Client: My target is a bacterial rhodanese-like domain-containing protein, or possibly one domain of it.

Target sequence: MNFVKNLTLSQVNSMIETLIQEMNLDQVYQAFQTPPENTVFLDIRRPEEWAEGVIPGAETIRLNNLNQVLEKLDKSKTYIVICRSGFRSEIACQEMAEAGFKNLFNFADGMLAWYEKGYPTAQVNT

Starting minibinder, 67 residues: EIEEAIRELYARYKRGEVTYDEFVEEFFSITHDPRREEWLRGMFERIRDKGDAALEIFVEDFYLAFV

The predicted pose of the binder on its target:
């Protein structure tokens, strides 16, 4: 189980980065309109940010709590990971890939682009 | 302790007391995570060229990822 013992940190990071794909605003909106099978929209922002609106149907788990619940998530599903600008969600994707998630998409344009375009949002009842 | 150090660093950045490059170096000095340092540095380099408004957005989001 020490498959990475003979690899540099750079080589390991490159392999993990290939597991993470990027989606732009148009691609995420298409997925929202016609959700692919077994796909979860995952908003990893802070709760005060969710109050401004999330993509309808999105699951919400703030980034700081994500590692605590990773083993409870279904790793066979596809996750479109969402934050404000794509930066925090890229961190989340890296952590999820290291934990064995294999179908990860980073929403690179983030909720800033979603809001700017005026696309639908929902309120989180928590 | 680490969270407090990062909060103080971010406050100094917001006050203009440290540059973006100084923020990045101090952040890695505080956190000392060589496993993730290389790819995180790549992210910081990609953002450097997007202009001051983009930098402000990403520094805030980066701070929020670690506090």
């Amino acid at each position: 189980m020490n498959f990475v013992k003979n690899l540099t940190l750079s080589q390991v990071n490159s392999m993990i980065e290939t597991l993470i794909q990027e989606m732009n605003l148009d691609q995420v909106y298409q997925a929202f309109q016609t959700p692919p099978e077994n796909t979860v929209f995952l908003d990893i922002r802070r709760p005060e940010e969710w109050a401004e609106g999330v993509i309808p149907g999105a699951e919400t788990i703030r980034l700081n709590n994500l590692n605590q619940v990773l083993e409870k998530l279904d790793k066979s599903k596809t996750y479109i990971v969402i934050c404000r600008s794509g930066f925090r969600s890229e961190i989340a994707c890296q952590e999820m890939a290291e934990a064995g998630f294999k179908n990860l998409f980073n929403f690179a344009d983030g909720m800033l682009a979603w809001y700017e375009k005026g696309y639908p949002t929902a309120q989180v009842n928590t | 302790e680490i969270e407090e150090a990062i909060r103080e660093l971010y406050a100094r950045y917001k006050r203009g007391e440290v540059t973006y490059d100084e923020f990045v170096e101090e952040f890695f000095s505080i956190t000392h995570d060589p496993r993730r340092e290389e790819w995180l540095r790549g992210m910081f380099e990609r953002i450097r060229d997007k202009g001051d408004a983009a930098l402000e957005i990403f520094v805030e989001d980066f701070y929020l990822a670690f506090v």

What is the site like?

Consultant: It is mostly helical, with the target's hydrophobic Phe87 and Ile91 amid charged residues such as Arg84, Arg88 and Glu90. The binder meets it with its third and fourth helices. Every structure and outcome here is computed, with binding judged from modelled interfaces rather than measured.

Client: Take arginine in place of the binder's Ala54, tyrosine in place of Ile57 and serine in place of Asp61. Does predicted binding tighten or loosen?

Consultant: Ala54 has no steady contact. Ile57 meets the target's Leu112 and Arg84, while Asp61 forms salt bridges with Arg84 and Arg88, hydrogen-bonds to Ser85 and touches Phe87. Binding looks greatly loosened, with no reliable placement of the binder. Losing the salt bridges may contribute, but no swap is isolated.

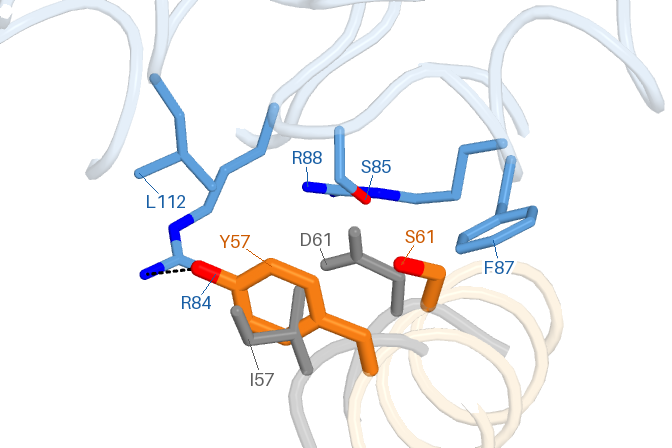
Serine in place of Asp61 and tyrosine in place of Ile57 near the target's Arg84, Arg88 and Leu112, with old side chains gray, new ones orange and target residues blue. In every panel, a dashed line is a polar contact in that particular model; the text follows the consensus of the predictions, so the two can differ.

Client: Does glutamine in place of Phe58 compromise binding relative to the running best, still the starting design?

Consultant: Phe58 rests against the target's Phe87. The variant is predicted to roughly match it. Glutamine reaches Phe87 too, so an aromatic ring seems dispensable here. Phe58 stays.

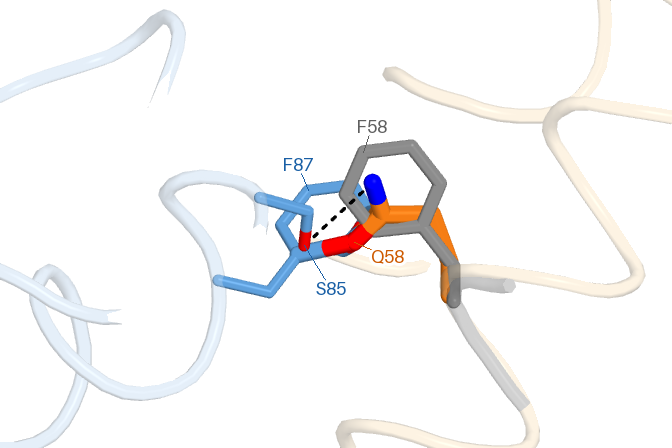
Glutamine in place of Phe58, beside the target's Ser85 and Phe87.

Client: Would alanine in place of Glu38, leucine in place of Trp39 and threonine in place of Val67 make binding worse or better?

Consultant: Glu38 hydrogen-bonds to the target's Ser10, Trp39 covers Ile91 and Gln94, and Val67 makes a backbone hydrogen bond to Asn64. The prediction is better, making this the running best. Ala38 lets go, Leu39 keeps Gln94, and Thr67 hydrogen-bonds to the target's Arg46. That bond may help, though the credit cannot be divided.

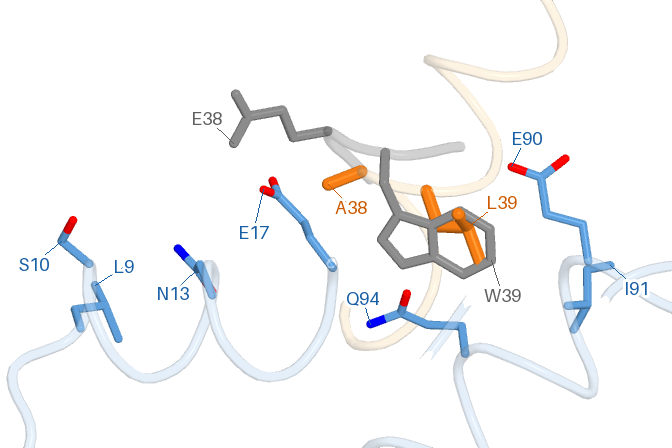
Leucine in place of Trp39 and alanine in place of Glu38, with the target's Ser10, Ile91 and Gln94.

Client: Does a variant with just tyrosine in place of Ile57 outperform it?

Consultant: Ile57 touches the target's Leu112 and makes a backbone hydrogen bond to Arg84. The variant is predicted to underperform. Tyrosine keeps Leu112 but loses that bond, and the binder's Asp61 and Leu40 each lose a contact. The larger ring may disturb this particular arrangement.

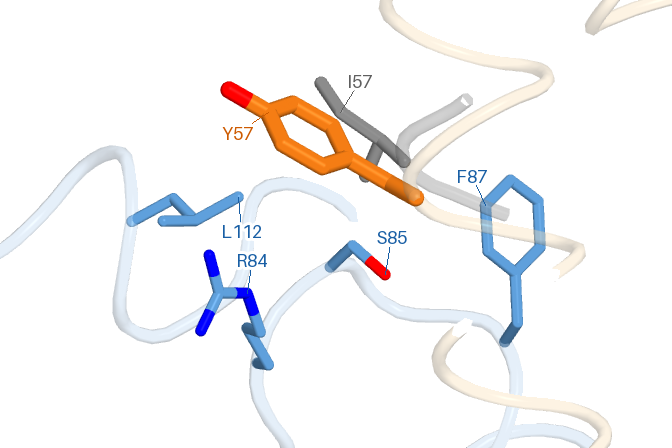
Tyrosine in place of Ile57, near the target's Arg84 and Leu112.

Client: Are glutamine in place of Glu22, glutamate in place of Ala53 and alanine in place of Asp61 deleterious together?

Consultant: Only Asp61 steadily engages the target, at Arg84, Ser85, Phe87 and Arg88. The set is predicted to be severely deleterious, leaving the binder's position uncertain. I suspect Ala61, which can make neither salt bridges nor side-chain hydrogen bonds.

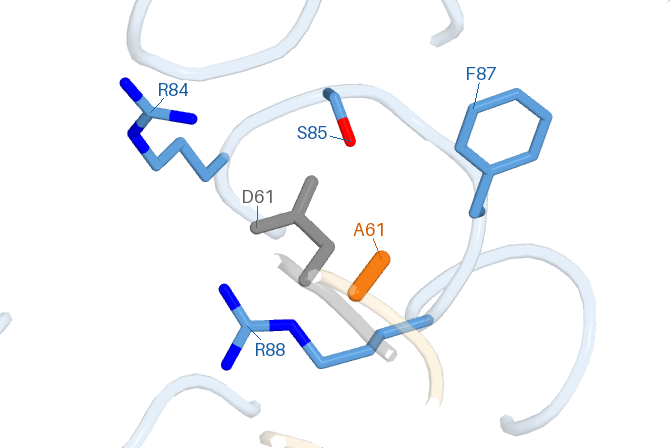
Alanine in place of Asp61, with the target's Arg84, Ser85 and Arg88.

Client: With alanine in place of Asp61 alone, is binding tightened or loosened?

Consultant: Asp61 starts with those same partners. Predicted binding is greatly loosened, again without a dependable complex. This swap suffices for the damage, presumably by leaving a polar pocket without a polar partner.

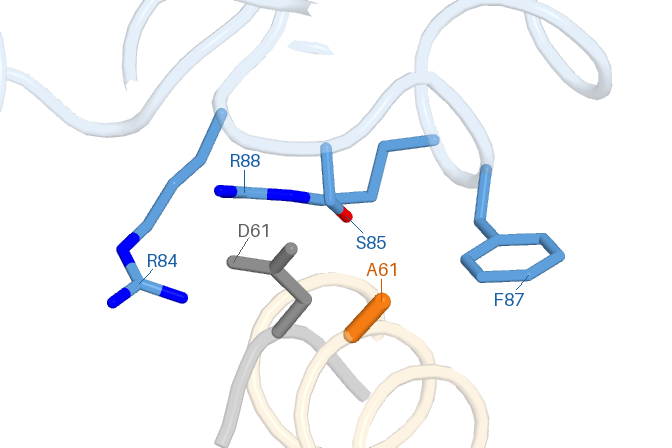
Alanine in place of Asp61, facing the target's Arg84, Ser85, Phe87 and Arg88.

Client: Do serine in place of Asp61 and leucine in place of Phe62 compromise binding?

Consultant: Asp61 occupies that pocket, and Phe62 leans on the target's Phe87. The pair is a predicted improvement and becomes the running best. Ser61 gives up the salt bridges but keeps Phe87 and the Ser85 hydrogen bond, which alanine cannot make. Leu62 has no steady contact, Ile57 loses Arg84 and Leu112, and the binder's Arg36 gains Ile91. Serine was also in the first variant, so its value seems to depend on its neighbours.

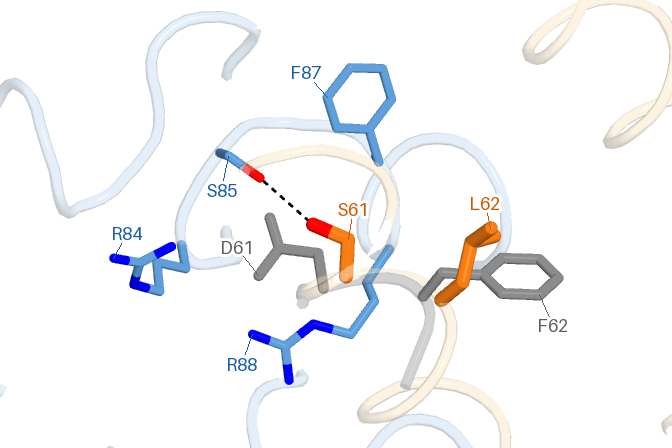
Serine in place of Asp61 and leucine in place of Phe62, near the target's Ser85 and Phe87.

Client: Would glutamine in place of Glu22 make it worse or better?

Consultant: Glu22, on the second helix, has no steady target contact. Predicted binding is neither better nor worse. Glutamine stays clear too, which probably explains the indifference. Glu22 remains.

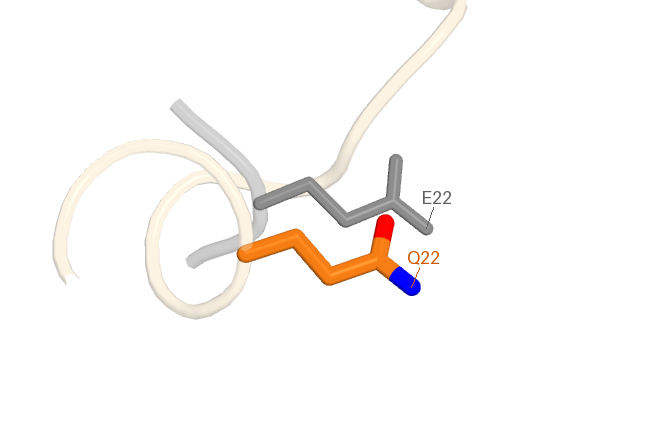
Glutamine in place of Glu22, with no target residue close enough to show.

Client: Does tyrosine in place of Phe66 outperform the running best?

Consultant: Phe66 now only grazes the target's Asn64. Tyrosine is predicted to outperform it and is carried forward. Its contact with Asn64 is just as faint, so the contacts do not explain the gain.

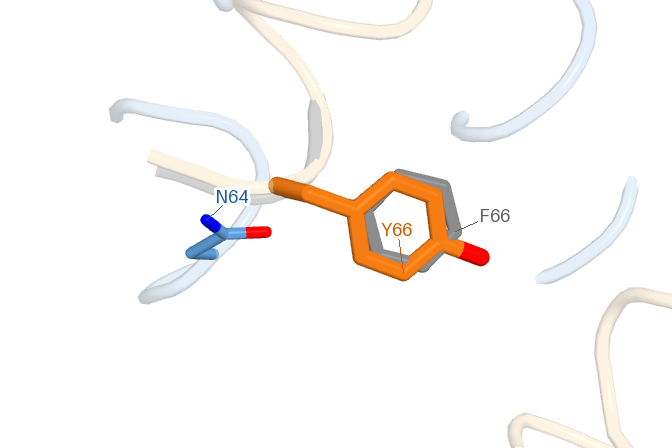
Tyrosine in place of Phe66, beside the target's Asn64.

Client: Is it deleterious to put phenylalanine in place of Val24, tyrosine in place of Ile57 and alanine in place of Val59?

Consultant: Neither valine holds the target, and Ile57 now just brushes Ser85 and Phe87. The set is predicted to be neutral and is not kept. Tyr57 lies against Ser85, Phe87 and Leu112, but Leu39 and Thr67 each lose a contact, and the binder's Arg7 nears the target's like-charged Arg46. Gains and losses may cancel.

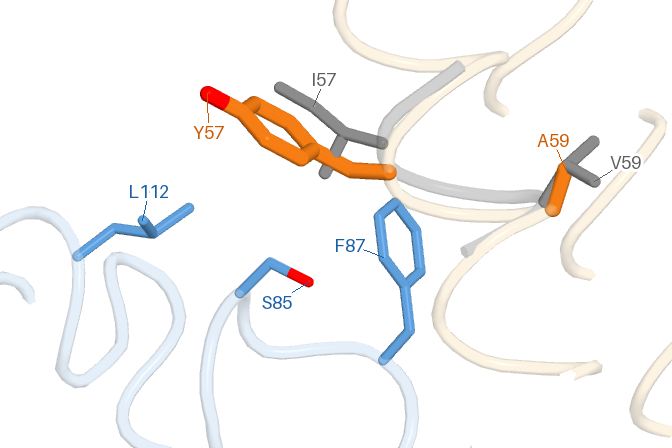
Tyrosine in place of Ile57 and alanine in place of Val59, with the target's Ser85, Phe87 and Leu112.

Client: With serine in place of Glu1, arginine in place of Ala54 and tyrosine in place of Ile57, does binding tighten or loosen?

Consultant: Glu1 and Ala54 have no steady contact, and Ile57 only skims the target's Ser85 and Phe87. It tightens in the prediction, giving a new running best. Tyr57 sits as in the previous variant, Ser1 stays clear, and Arg54 lies against Phe87. Arginine suits aromatic rings and may supply the gain, though it is not isolated.

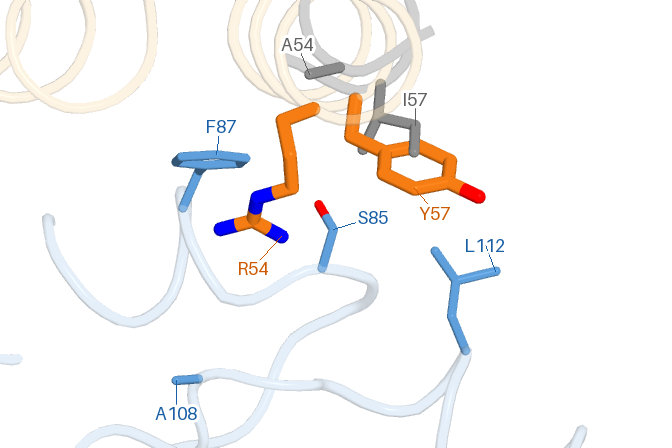
Tyrosine in place of Ile57 and arginine in place of Ala54, near the target's Phe87 and Leu112.

Client: Do alanine in place of Asp49 and lysine in place of Ala53 compromise binding?

Consultant: Neither original steadily touches the target. Yes, predicted binding is badly compromised. The replacements make no contact either, though the binder's Ala65 loses Arg88. Perhaps the loop carrying Asp49 helps position the fourth helix; direct contacts offer little explanation.

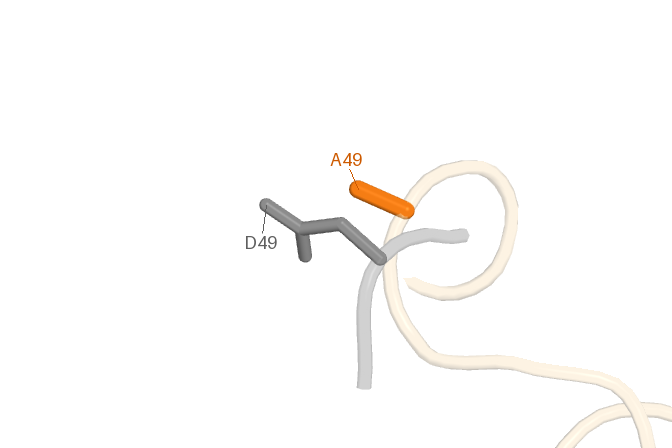
Alanine in place of Asp49, with no target residue near enough to draw.

Client: Would alanine in place of Arg36, glutamate in place of Tyr57 and valine in place of Thr67 be worse or better?

Consultant: Arg36 touches the target's Ile91 and pairs with Glu95, Tyr57 covers Ser85, Phe87 and Leu112, and Thr67 hydrogen-bonds to the target's Arg46. The prediction is much worse. Glu57 gains an Arg84 salt bridge and a Ser85 hydrogen bond but drops Leu112, while Ser61 loses its own Ser85 bond. Ala36 disengages and Val67 hardly makes contact. These losses probably outweigh the new bonds.

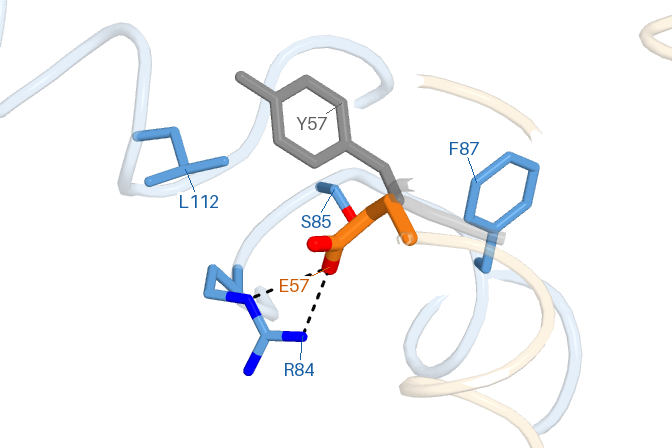
Glutamate in place of Tyr57, with the target's Arg84, Ser85, Phe87 and Leu112.

Client: Does alanine in place of Ile47 outperform the running best?

Consultant: Ile47, on the third helix, presses against the target's Phe87. The variant is predicted to underperform by a wide margin. Alanine makes no steady contact, and Ala65 loses Arg88. Hydrophobic bulk here probably helps enclose the Phe87 ring.

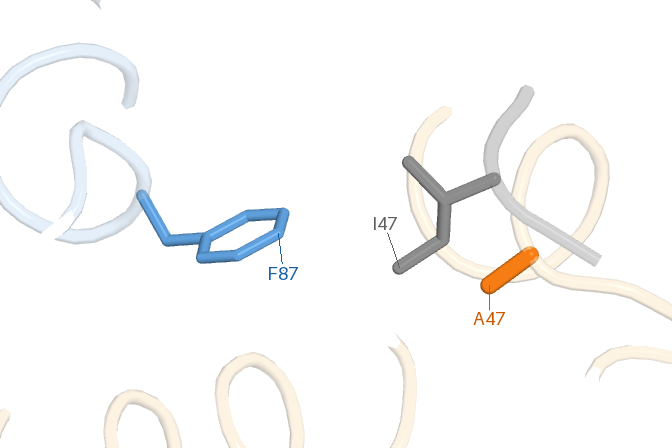
Alanine in place of Ile47, beside the target's Phe87.

Client: Are tyrosine in place of Phe58, valine in place of Leu64 and glutamate in place of Ala65 deleterious?

Consultant: Phe58 meets the target's Phe87, Leu64 its Arg46 and Arg88, and Ala65 its Arg88. They are predicted to be highly deleterious, with no trustworthy placement. Valine favors helices less than leucine, and glutamate may crowd Arg88 despite its opposite charge, but the blame is unresolved.

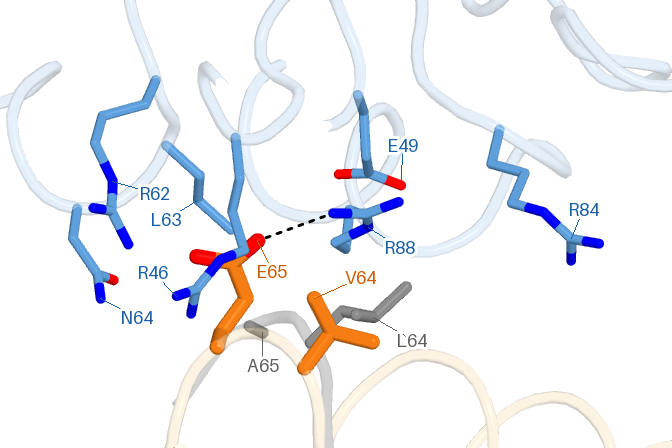
Glutamate in place of Ala65 and valine in place of Leu64, near the target's Arg46 and Arg88.

Client: With methionine in place of Leu39, arginine in place of Tyr57 and aspartate in place of Ser61, is binding tightened or loosened?

Consultant: Leu39 touches the target's Ile91 and Gln94. Tyr57 and Ser61 both meet Ser85 and Phe87, with Tyr57 also reaching Leu112. Modelled binding is sharply loosened. Met39 keeps its partners and Asp61 regains an Arg88 salt bridge, but Arg57 loses Phe87. That loss, plus positive charge near the target's arginines, may be responsible.

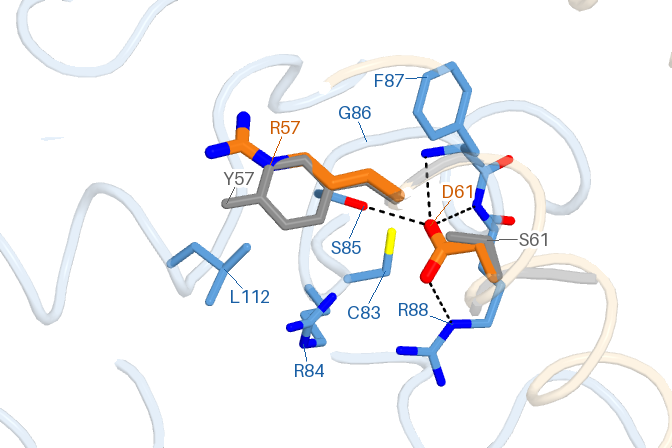
Aspartate in place of Ser61 and arginine in place of Tyr57, with the target's Arg84, Phe87 and Arg88.

Client: Do arginine in place of Leu39, valine in place of Ile47 and valine in place of Thr67 compromise binding?

Consultant: The originals engage the target's Ile91 and Gln94, its Phe87, and its Arg46, respectively. Yes, heavily, according to the prediction. Arg39 gains a salt bridge with Glu98, but it and Arg36 both leave Ile91. Val47 keeps Phe87, while Val67 loses the hydrogen bond. Uncovering Ile91 is one plausible cost.

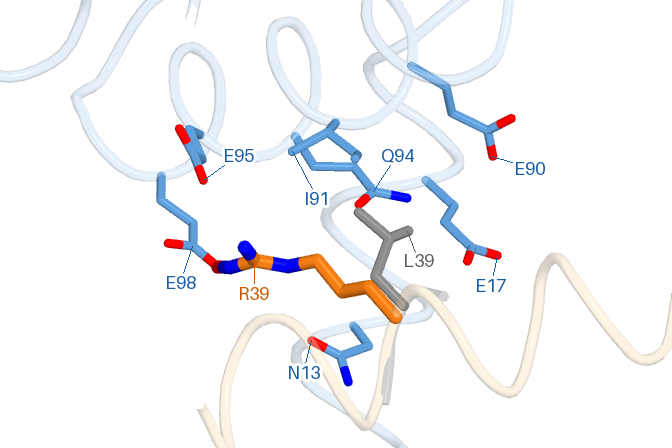
Arginine in place of Leu39, with the target's Ile91, Gln94 and Glu98.

Client: Would glutamate in place of Lys14 and alanine in place of Val59 be worse or better?

Consultant: Neither original has a steady target contact. The pair is predicted to be much worse. Both replacements stay clear, and Ala65 loses Arg88. An effect on the binder's own fold is possible, but the contacts leave the cause open.

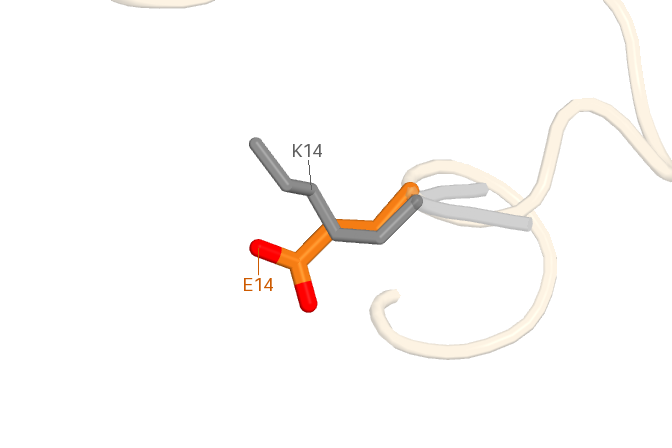
Glutamate in place of Lys14, with no target residue within drawing range.

Client: Does a variant with glutamine in place of Arg36, glutamate in place of Arg54 and glycine in place of Ala65 outperform the running best?

Consultant: Arg36 engages the target's Ile91 and Glu95, Arg54 its Phe87, and Ala65 its Arg88. It is predicted to underperform severely, without a credible bound arrangement. Glutamine cannot form the salt bridge, glutamate suits an aromatic face poorly, and glycine weakens helices; any could contribute.

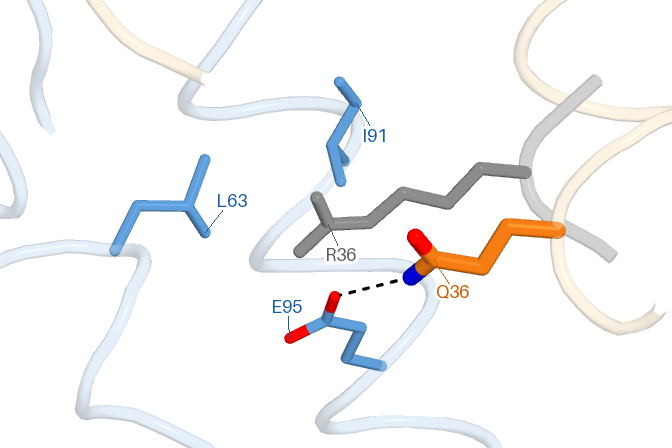
Glutamine in place of Arg36, near the target's Ile91 and Glu95.

Client: Which design is best overall?

Consultant: The one carrying Ser1, Ala38, Leu39, Arg54, Tyr57, Ser61, Leu62, Tyr66 and Thr67. It is predicted to bind far better than the start, with a confidently modelled interface.

Its sequence: SIEEAIRELYARYKRGEVTYDEFVEEFFSITHDPRREALLRGMFERIRDKGDARLEYFVESLYLAYT

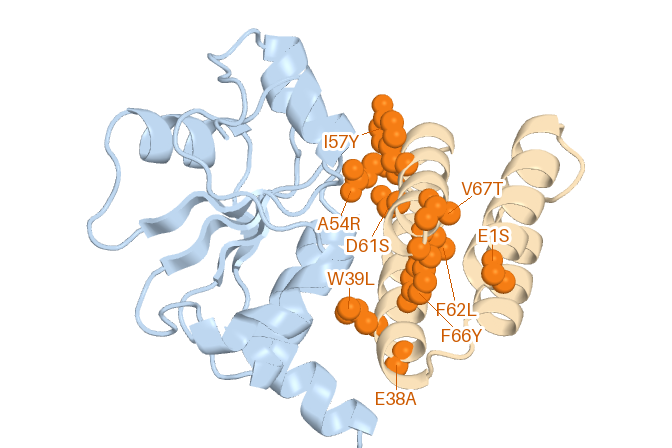
The final complex, with the target pale blue, the binder pale orange and side chains that differ from the start as orange spheres.

Client: So what does this target want?

Consultant: The predictions favor enclosing its Phe87 with the binder's Ile47, Arg54, Tyr57 and Phe58. Bulk at 47 has the clearest support, while 58 tolerated glutamine in the starting design. They also favor covering its Ile91 with Leu39, Leu40, Met43 and Arg36.

Binder position 61 appears to need a small hydrogen-bonding partner for the target's Ser85, with the choice of serine or aspartate depending on context. Leu64 and Ala65 rest against the target's Arg88, Thr67 hydrogen-bonds to its Arg46, and Tyr66 is favored for unclear reasons. Around the edge, the binder's Arg35, Arg36, Arg46 and Glu60 pair with the target's Glu98, Glu95, Glu90 and Arg84, respectively.

The predictions argue against alanine at 47 or 61 and, less directly, against charge at 57 or trading hydrophobic contact for a salt bridge. Even swaps without target contacts deserve caution, since some bring large predicted losses.